# Side-chain changes in a minibinder against a Pontibacter protein

The starting design is an 82-residue helical minibinder, modelled against a SAP domain-containing protein from Pontibacter.

Starting design: MTEFEIFMNRVKGVFPDIFNEVERLLLQGMSDKELVKVAFKGLKKFIEEKGTEEEKKLSDATVNWMAMLLLLVVQVSVEKRN

Target: MDKLELINGLTEVIESKHSKLSSLDLKKLKEIRKELSITKTKEEMASVVLKRMHYLQFFKEILNQLVEFFREPPS

A model of the two together, with the target as the first chain:
């Protein structure tokens, strides 16, 4: 995954009028884009996004719901 | 275990069919552009079949960026095994 393509895709999300993201979520996405711009490797890019992903309300909800589906039962 | 490895395992657990298909096609030499399209279609189908009403409202731009992130996670996973 090329860094510029990932940044451009994030810019489309930020600028999309169809996104239902809060102003706080948009601020966090802009922070992620800024951090991505200084990364040098794919591992750094993944680390930036994955460590910051808990700030993205929609992405967090999708992951949490699906993780609960695959979660081991408490014993 | 690093925070990245914990999250990577969660992604594999949440999107196993999509993750495995993208990984397989990556190893066969498919381009990043085509891999993103495969992930996008998989995510759209997953959201339509099992997604909440809120998830179904996600814009195509958002789902496309999620597809790019999924590809990135797959690429890092493959690189770390090698």
């Amino acid at each position: 995954m090329d860094k510029l393509e990932l940044i451009n895709g994030l810019t489309e999300v930020i600028e999309s009028k169809h996104s239902k993201l809060s102003s706080l979520d948009l601020k966090k996405l802009k922070e992620i884009r800024k951090e991505l711009s200084i990364t040098k490797t794919k591992e750094e890019m993944a680390s930036v996004v994955l460590k910051r992903m808990h700030y993205l309300q929609f992405f967090k909800e999708i992951l949490n719901q699906l993780v609960e589906f695959f979660r081991e039962p408490p014993s | 275990m690093t925070e990245f490895e914990i999250f990577m395992n969660r992604v594999k657990g949440v999107f196993p069919d999509i993750f495995n298909e993208v990984e397989r096609l990556l190893l066969q030499g498919m381009s990043d552009k085509e891999l993103v399209k495969v992930a996008f279609k998989g995510l759209k189908k997953f959201i339509e079949e099992k997604g909440t009403e809120e998830e179904k409202k996600l814009s195509d731009a958002t789902v496309n960026w999620m597809a790019m992130l999924l590809l990135l996670v797959v690429q890092v996973s493959v690189e770390k095994r090698n």

The binder's fifth helix lays Trp65, Met68, Leu69 and Leu72 against a largely nonpolar target surface that includes Leu6, Leu10, Met45 and Val49, and ends beside target Lys42 and Glu43. Its first helix rests near target Leu50.

All structures and binding outcomes here come from computation, and none has been measured. Each candidate is compared with the parent sequence, the best design so far, and changes always refer to binder positions.

## 1. Q75M

Binder Gln75 touches target Met1 and Lys42 and hydrogen-bonds to the Met1 backbone. If the budget covers only variants that improve binding, does Q75M qualify?

Prediction: It doesn't; computed binding goes down. Methionine reaches both neighbours but loses the hydrogen bond, which probably explains the decline.

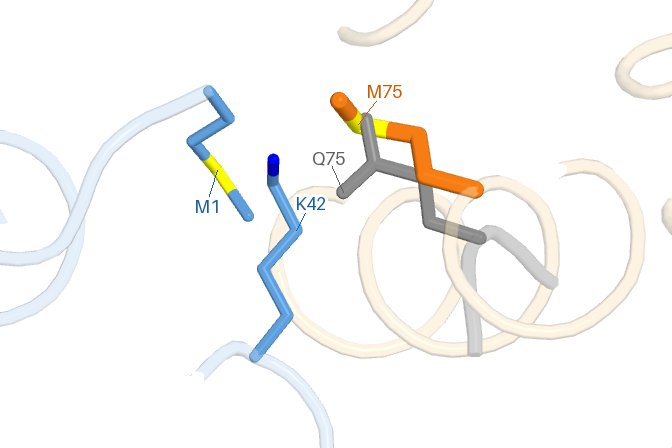
Q75M, with the old side chain gray, the new one orange, and target Met1 and Lys42 blue. These views use one predicted model apiece and draw its polar contacts as dashes; the discussion ignores those that don't recur across predictions.

## 2. M68G+Q75D

Binder Met68 lies against target Met1, Glu5, Leu6 and Gly9, and binder Gln75 against target Met1 and Lys42. Hypothetically, would M68G+Q75D make binding worse or better?

Prediction: Far worse in the model, with no reliable placement of the binder. Glycine removes a packing side chain and may loosen the helix, though the shorter aspartate could also contribute.

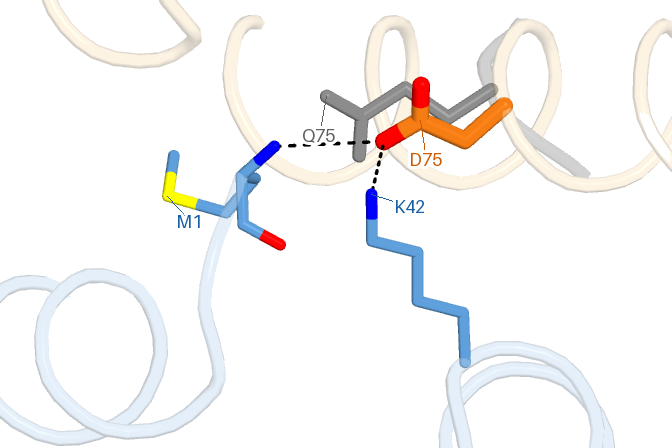
Q75D beside target Met1 and Lys42.

## 3. F4L+E55A

Binder Phe4 touches target Ala46 and Leu50, while binder Glu55 meets target Ile62 and hydrogen-bonds to its backbone. What does F4L+E55A do to binding?

Prediction: It strengthens modelled binding, and both changes enter the parent sequence. Leu4 sits against target Glu43 and Ala46, and Ala55 only grazes target Ile62. Leucine may fit more easily, or removing a charge beside a nonpolar residue may help; the effects cannot be separated.

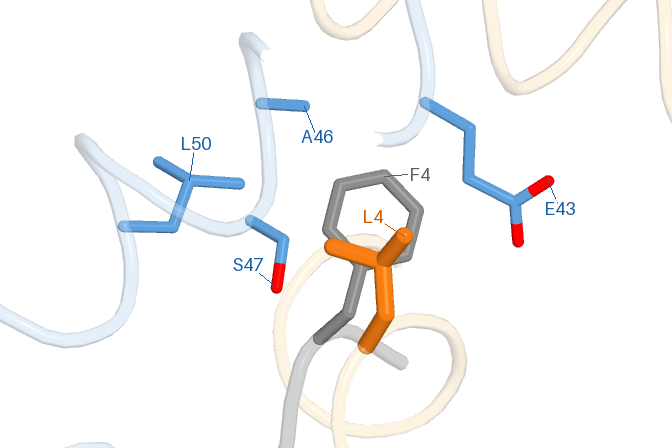
F4L with target Glu43, Ala46, Ser47 and Leu50.

## 4. M68A+Q75R

Binder Met68 covers target Met1, Glu5, Leu6 and Gly9, and binder Gln75 spans target Met1 and Lys42. With room only for improvements, does M68A+Q75R qualify?

Prediction: It doesn't; expected binding falls sharply, and no dependable complex emerges. Alanine suits helices but probably leaves the patch uncovered, while arginine may be repelled by target Lys42.

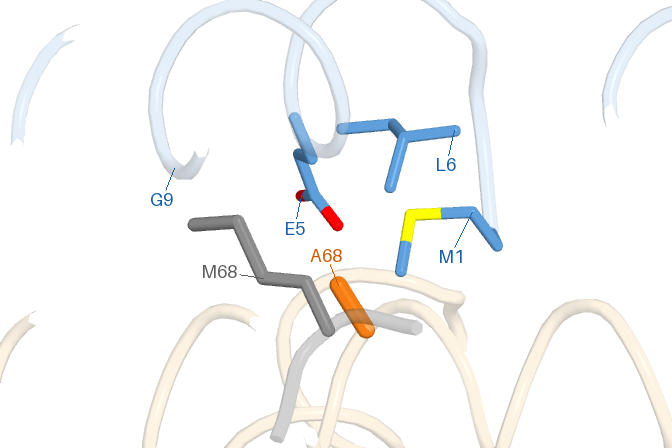
M68A with target Met1, Glu5, Leu6 and Gly9.

## 5. T52S+Q75E

Binder Thr52, in a loop, has no steady target contact, while binder Gln75 touches target Met1 and Lys42. Would T52S+Q75E make binding worse or better?

Prediction: Neither, by the model, so the parent sequence stays. Glu75 keeps the hydrogen bond to the target's Met1 backbone and adds a salt bridge to Lys42, and Ser52 touches target Gln65. The cost of drawing charges away from water may offset the new attraction.

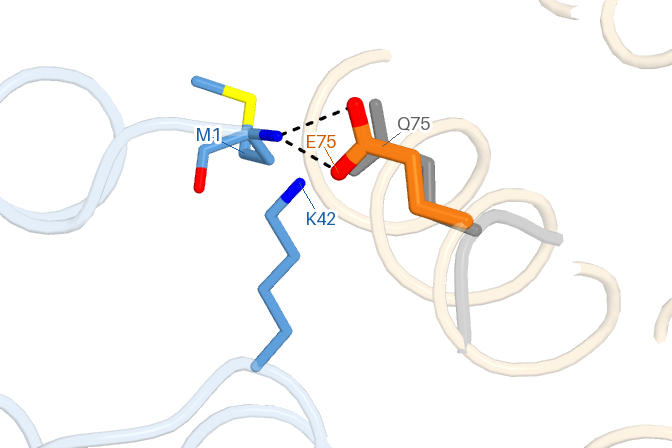
Q75E beside target Met1 and Lys42.

## 6. M68H+V76S

Binder Met68 rests on target Met1, Glu5, Leu6 and Gly9, and binder Val76 on target Lys42 and Glu43. What does M68H+V76S do to binding?

Prediction: It greatly weakens computed binding, leaving the binder's position uncertain. Both changes put more polar groups on the fifth helix's contact face, probably eroding its hydrophobic packing.

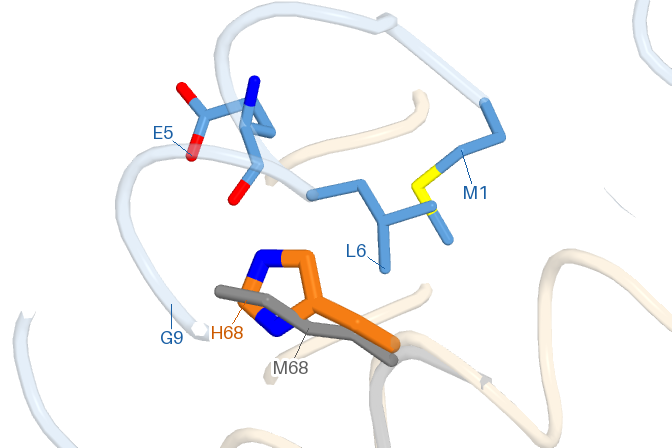
M68H with target Met1, Glu5, Leu6 and Gly9.

## 7. W65I+L72W

Binder Trp65 touches target Leu6, Gly9, Leu10, Val13 and Phe59 and hydrogen-bonds to the Leu6 backbone. Binder Leu72 meets target Met1, Lys42, Met45 and Ala46. Does W65I+L72W earn a place in a budget reserved for improvements?

Prediction: It doesn't; modelled binding drops steeply, with no trustworthy arrangement of the complex. Isoleucine cannot supply tryptophan's broad ring or side-chain hydrogen bond, and tryptophan may overfill position 72.

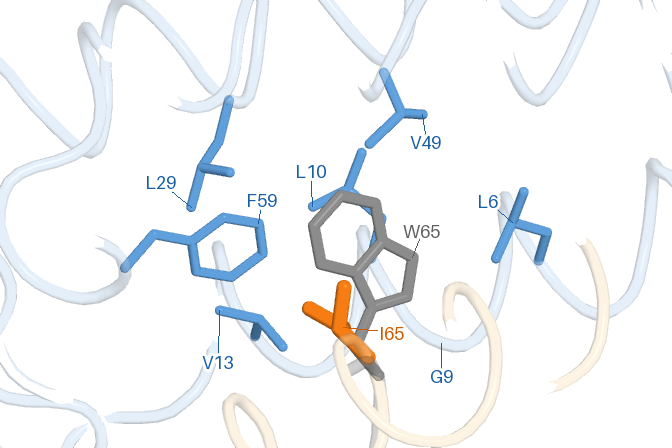
W65I laid onto the parent sequence's pose, with target Leu6, Gly9, Leu10, Val13, Leu29, Val49 and Phe59.

## 8. L58F+M68L

Binder loop residue Leu58 touches target Phe58 and Ile62, and binder Met68 touches target Met1, Glu5, Leu6 and Gly9. Hypothetically, is binding worse or better with L58F+M68L?

Prediction: Worse, as modelled. The new phenylalanine misses target Phe58, and the new leucine misses target Gly9. Both remain hydrophobic, which suggests that shape matters at one or both sites.

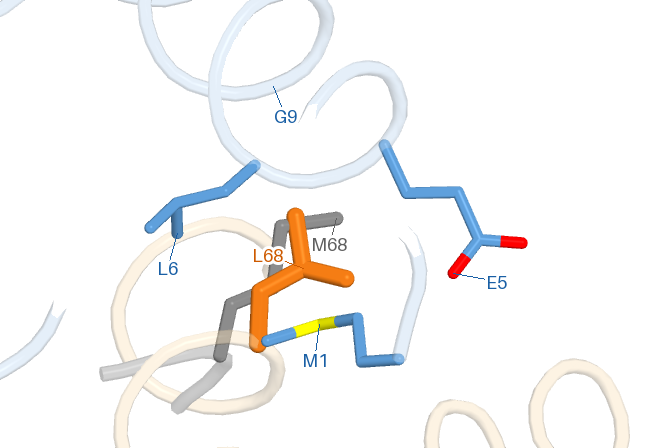
M68L with target Met1, Glu5, Leu6 and Gly9.

## 9. F7R

Phe7, in the binder's first helix, leans on target Leu50 and Met53. What does F7R do to binding?

Prediction: It strengthens expected binding and joins the parent sequence. Arg7 lies against target Leu50 and Lys51 and hydrogen-bonds to target His54, while binder Leu4 gains target Ser47. Arginine's carbon stem probably preserves packing while its tip reaches polar partners.

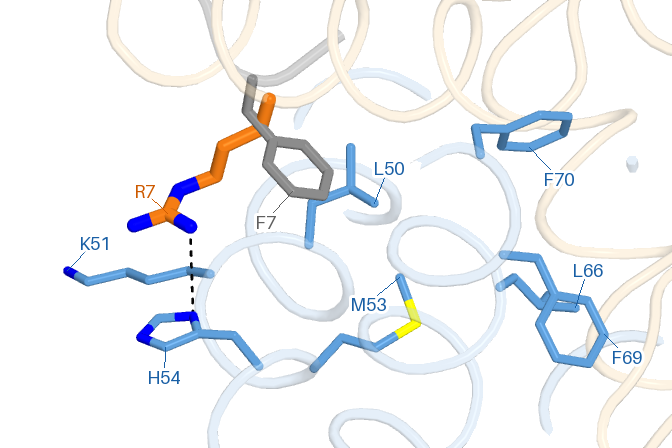
F7R with target Leu50, Lys51, Met53, His54, Leu66, Phe69 and Phe70.

## 10. F46K+L72E

Phe46, in the binder's third helix, touches target Leu66, and binder Leu72 sits among target Met1, Lys42, Met45 and Ala46. If only gains in binding are affordable, does F46K+L72E qualify?

Prediction: It doesn't; computed binding goes far down. Lys46 has no lasting contact, and Glu72 merely brushes its neighbours. Charges seem poor replacements in these mostly nonpolar surroundings, even with target Lys42 nearby.

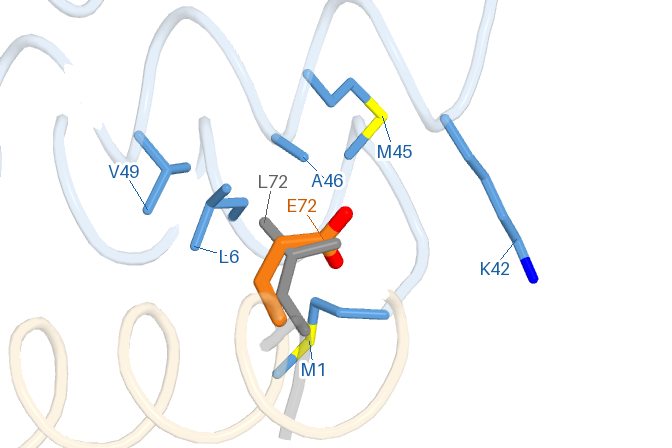
L72E with target Met1, Leu6, Lys42, Met45, Ala46 and Val49.

## 11. V73E

Val73, in the binder's fifth helix, contacts target Leu50. Would V73E make binding worse or better?

Prediction: Much worse in the model. Glu73 makes no steady contact, and binder Leu4 loses target Glu43, Ala46 and Ser47. A charge here probably disturbs the seating of the first helix as well as the local packing.

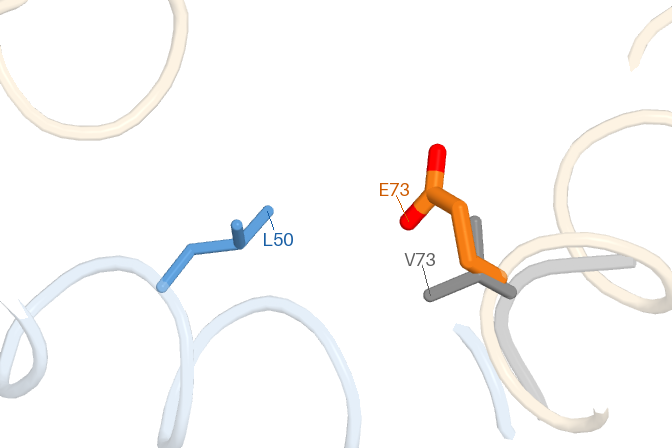
V73E beside target Leu50.

## 12. V76F+E79K

Binder Val76 touches target Lys42 and Glu43, and binder Glu79 forms a salt bridge with that lysine. What does V76F+E79K do to binding?

Prediction: It weakens modelled binding severely. Phe76 meets target Glu43 and Ala46, and Lys79 pairs with that glutamate, but binder Leu4 loses both those target residues and binder Leu72 loses target Lys42. The bulky ring may be displacing its neighbours.

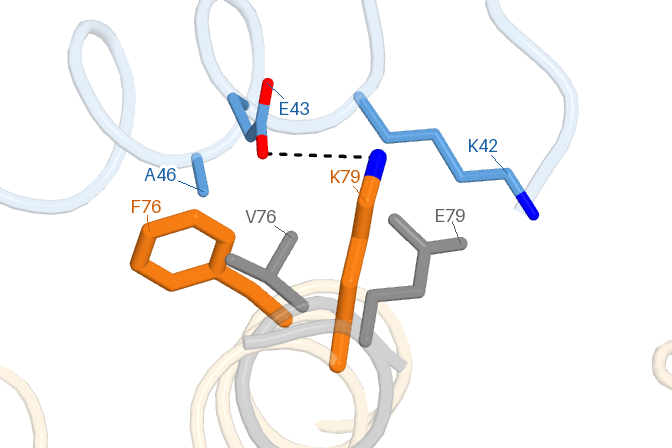
V76F+E79K with target Lys42, Glu43 and Ala46.

## 13. M8E+D32A

Binder Met8 grazes target Leu50, and Asp32, in the binder's third helix, hydrogen-bonds to the target's Met1 backbone. On a budget for improvements alone, does M8E+D32A qualify?

Prediction: It doesn't; expected binding falls a long way. Neither new residue holds a target contact, and binder Lys80 loses its salt bridge to target Glu43. A charge near target Leu50 may be costly, as with V73E, though the missing hydrogen bond could also matter.

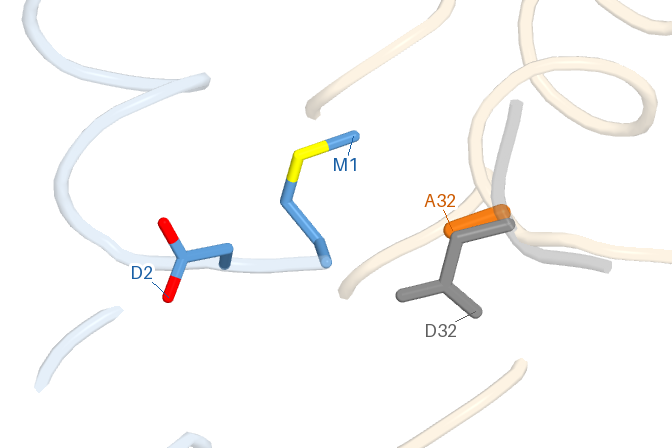
D32A beside target Met1 and Asp2.

## 14. G51V+L72R

Binder loop residue Gly51 has no steady partner, whereas binder Leu72 contacts target Met1, Lys42, Met45 and Ala46. Hypothetically, would G51V+L72R leave binding worse or better?

Prediction: Far worse, and the model cannot place the binder reliably. Arginine would bring bulk and positive charge into a mostly nonpolar site beside target Lys42, and valine may strain the loop.

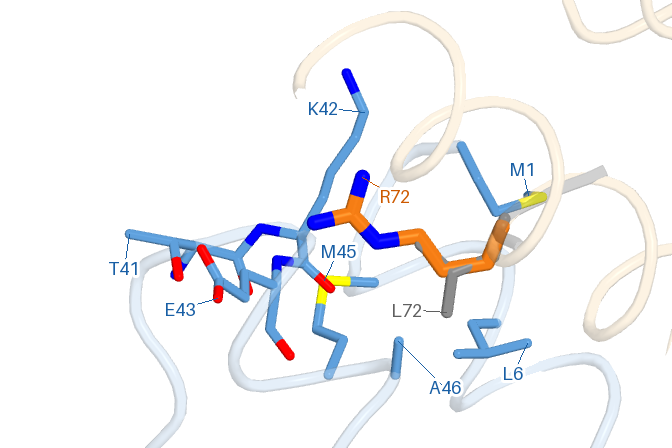
L72R laid onto the parent sequence's pose, with target Met1, Leu6, Thr41, Lys42, Glu43, Met45 and Ala46.

## 15. K50W+M66D

Binder Lys50 only skims target Leu66, while binder Met66 rests against target Phe59. What does K50W+M66D do to binding?

Prediction: It sharply weakens computed binding, and no convincing bound arrangement appears. Burying aspartate against an aromatic ring is a plausible cause, but the tryptophan's share is unknown.

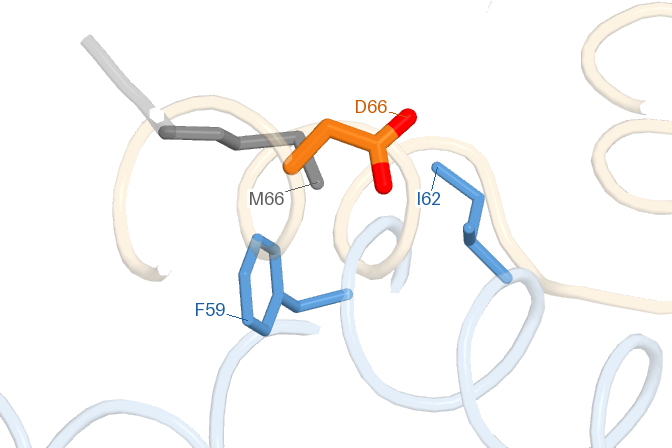
M66D laid onto the parent sequence's pose, with target Phe59 and Ile62.

## 16. W65M+E79Y

Binder Trp65 touches target Leu6, Gly9, Leu10, Val13 and Leu29, and binder Glu79 pairs with target Lys42. If a candidate must improve binding to be funded, does W65M+E79Y qualify?

Prediction: It doesn't; modelled binding goes down. Met65 reaches target Leu10, Val13, Leu29 and Phe58 but gives up Gly9 and Leu6, including the backbone hydrogen bond. Tyr79 finds no steady partner. Methionine probably replaces only part of what tryptophan provides.

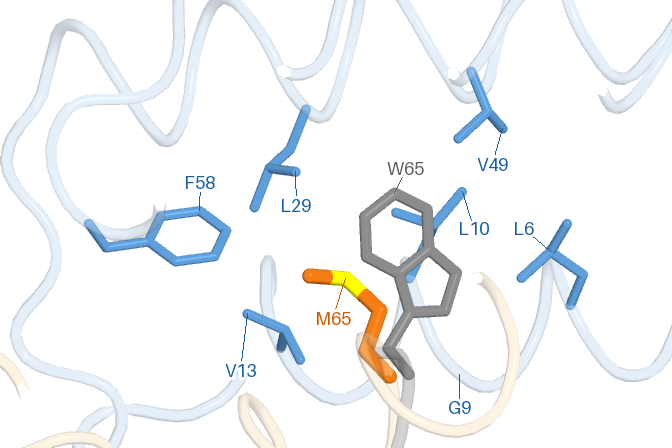
W65M with target Leu6, Gly9, Leu10, Val13, Leu29, Val49 and Phe58.

## 17. W65F+Q75Y

Besides packing, binder Trp65 and Gln75 hydrogen-bond to the target backbone at Leu6 and Met1, respectively. Would W65F+Q75Y make binding worse or better?

Prediction: Much worse, as computed, and the binder shifts. Phe65 touches target Leu6, Leu10 and Val13, and Tyr75 only target Lys42. Both hydrogen bonds vanish, and binder Leu69 and Leu72 lose target Leu6 and Met1, respectively. Those bonds may help align the helix.

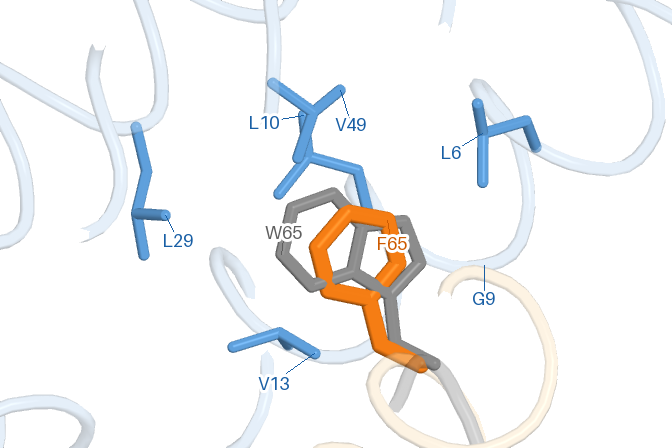
W65F with target Leu6, Gly9, Leu10, Val13, Leu29 and Val49.

## 18. K50R

Lys50, at the end of the binder's third helix, lightly brushes target Leu66. What does K50R do to binding?

Prediction: Nothing notable; expected binding holds steady, and the parent sequence stays. Arg50 just grazes target Gln65. Keeping the same charge at the interface's edge probably alters little.

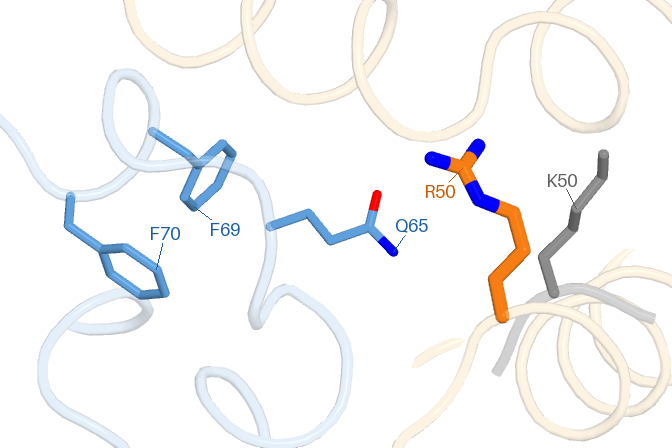
K50R with target Gln65, Phe69 and Phe70.

## 19. D32W+E79D

Binder Asp32 hydrogen-bonds to the target's Met1 backbone, and binder Glu79 forms a salt bridge with target Lys42. With a budget only for improvements, does D32W+E79D qualify?

Prediction: It qualifies; computed binding goes up, and both changes are kept. Trp32 lies against target Met1 and Glu5, while Asp79 has no steady contact. Binder Glu3 and Ile6 gain target Pro73, and binder Arg7 pairs with target Glu72. The new contacts may outweigh the lost ones, but neither change is tested alone.

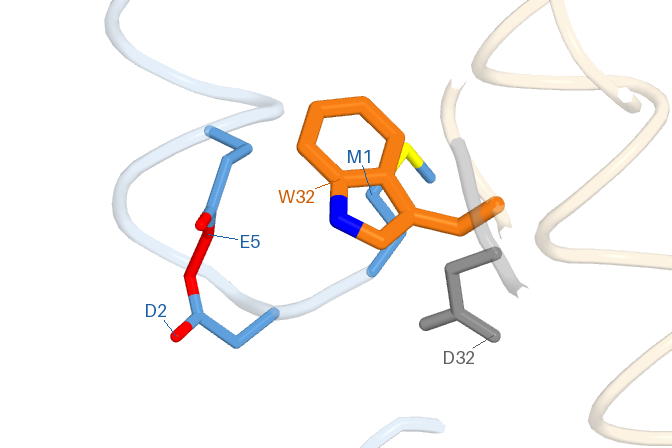
D32W with target Met1, Asp2 and Glu5.

## The overall best design

The best design carries F4L+F7R+D32W+E55A+E79D. It is predicted to bind far better than the starting design, with a confidently modelled interface.

Its sequence: MTELEIRMNRVKGVFPDIFNEVERLLLQGMSWKELVKVAFKGLKKFIEEKGTEEAKKLSDATVNWMAMLLLLVVQVSVDKRN

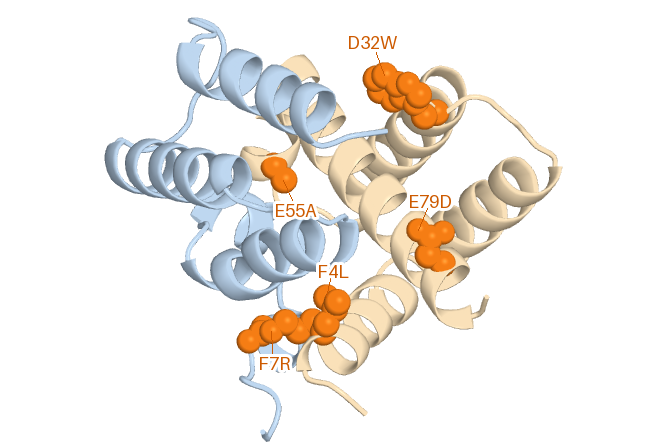
The whole final complex, with the target pale blue, the binder pale orange, and side chains that differ from the start as orange spheres.

## What this target wants from a binder

The predictions favor a hydrophobic face on the binder's fifth helix: tryptophan at 65 to pack and hydrogen-bond at target Leu6, methionines at 66 and 68, leucine at 72, and compact valines at 73 and 76. Binder Leu69 shares this face but is untested, and of these positions only 73 is changed alone.

Around that core, they favor arginine at binder position 7, combining packing with polar contacts, and glutamine or glutamate at 75. Leucine at 4 with alanine at 55, and tryptophan at 32 with aspartate at 79, are favored as pairs. Salt bridges to target Lys42 appear optional.

The predictions disfavor charge at binder position 73 and, on the evidence of paired changes, at 8, 46, 66 and 72. They also argue against replacing Trp65 or Met68, or crowding positions 72 and 76 with large rings.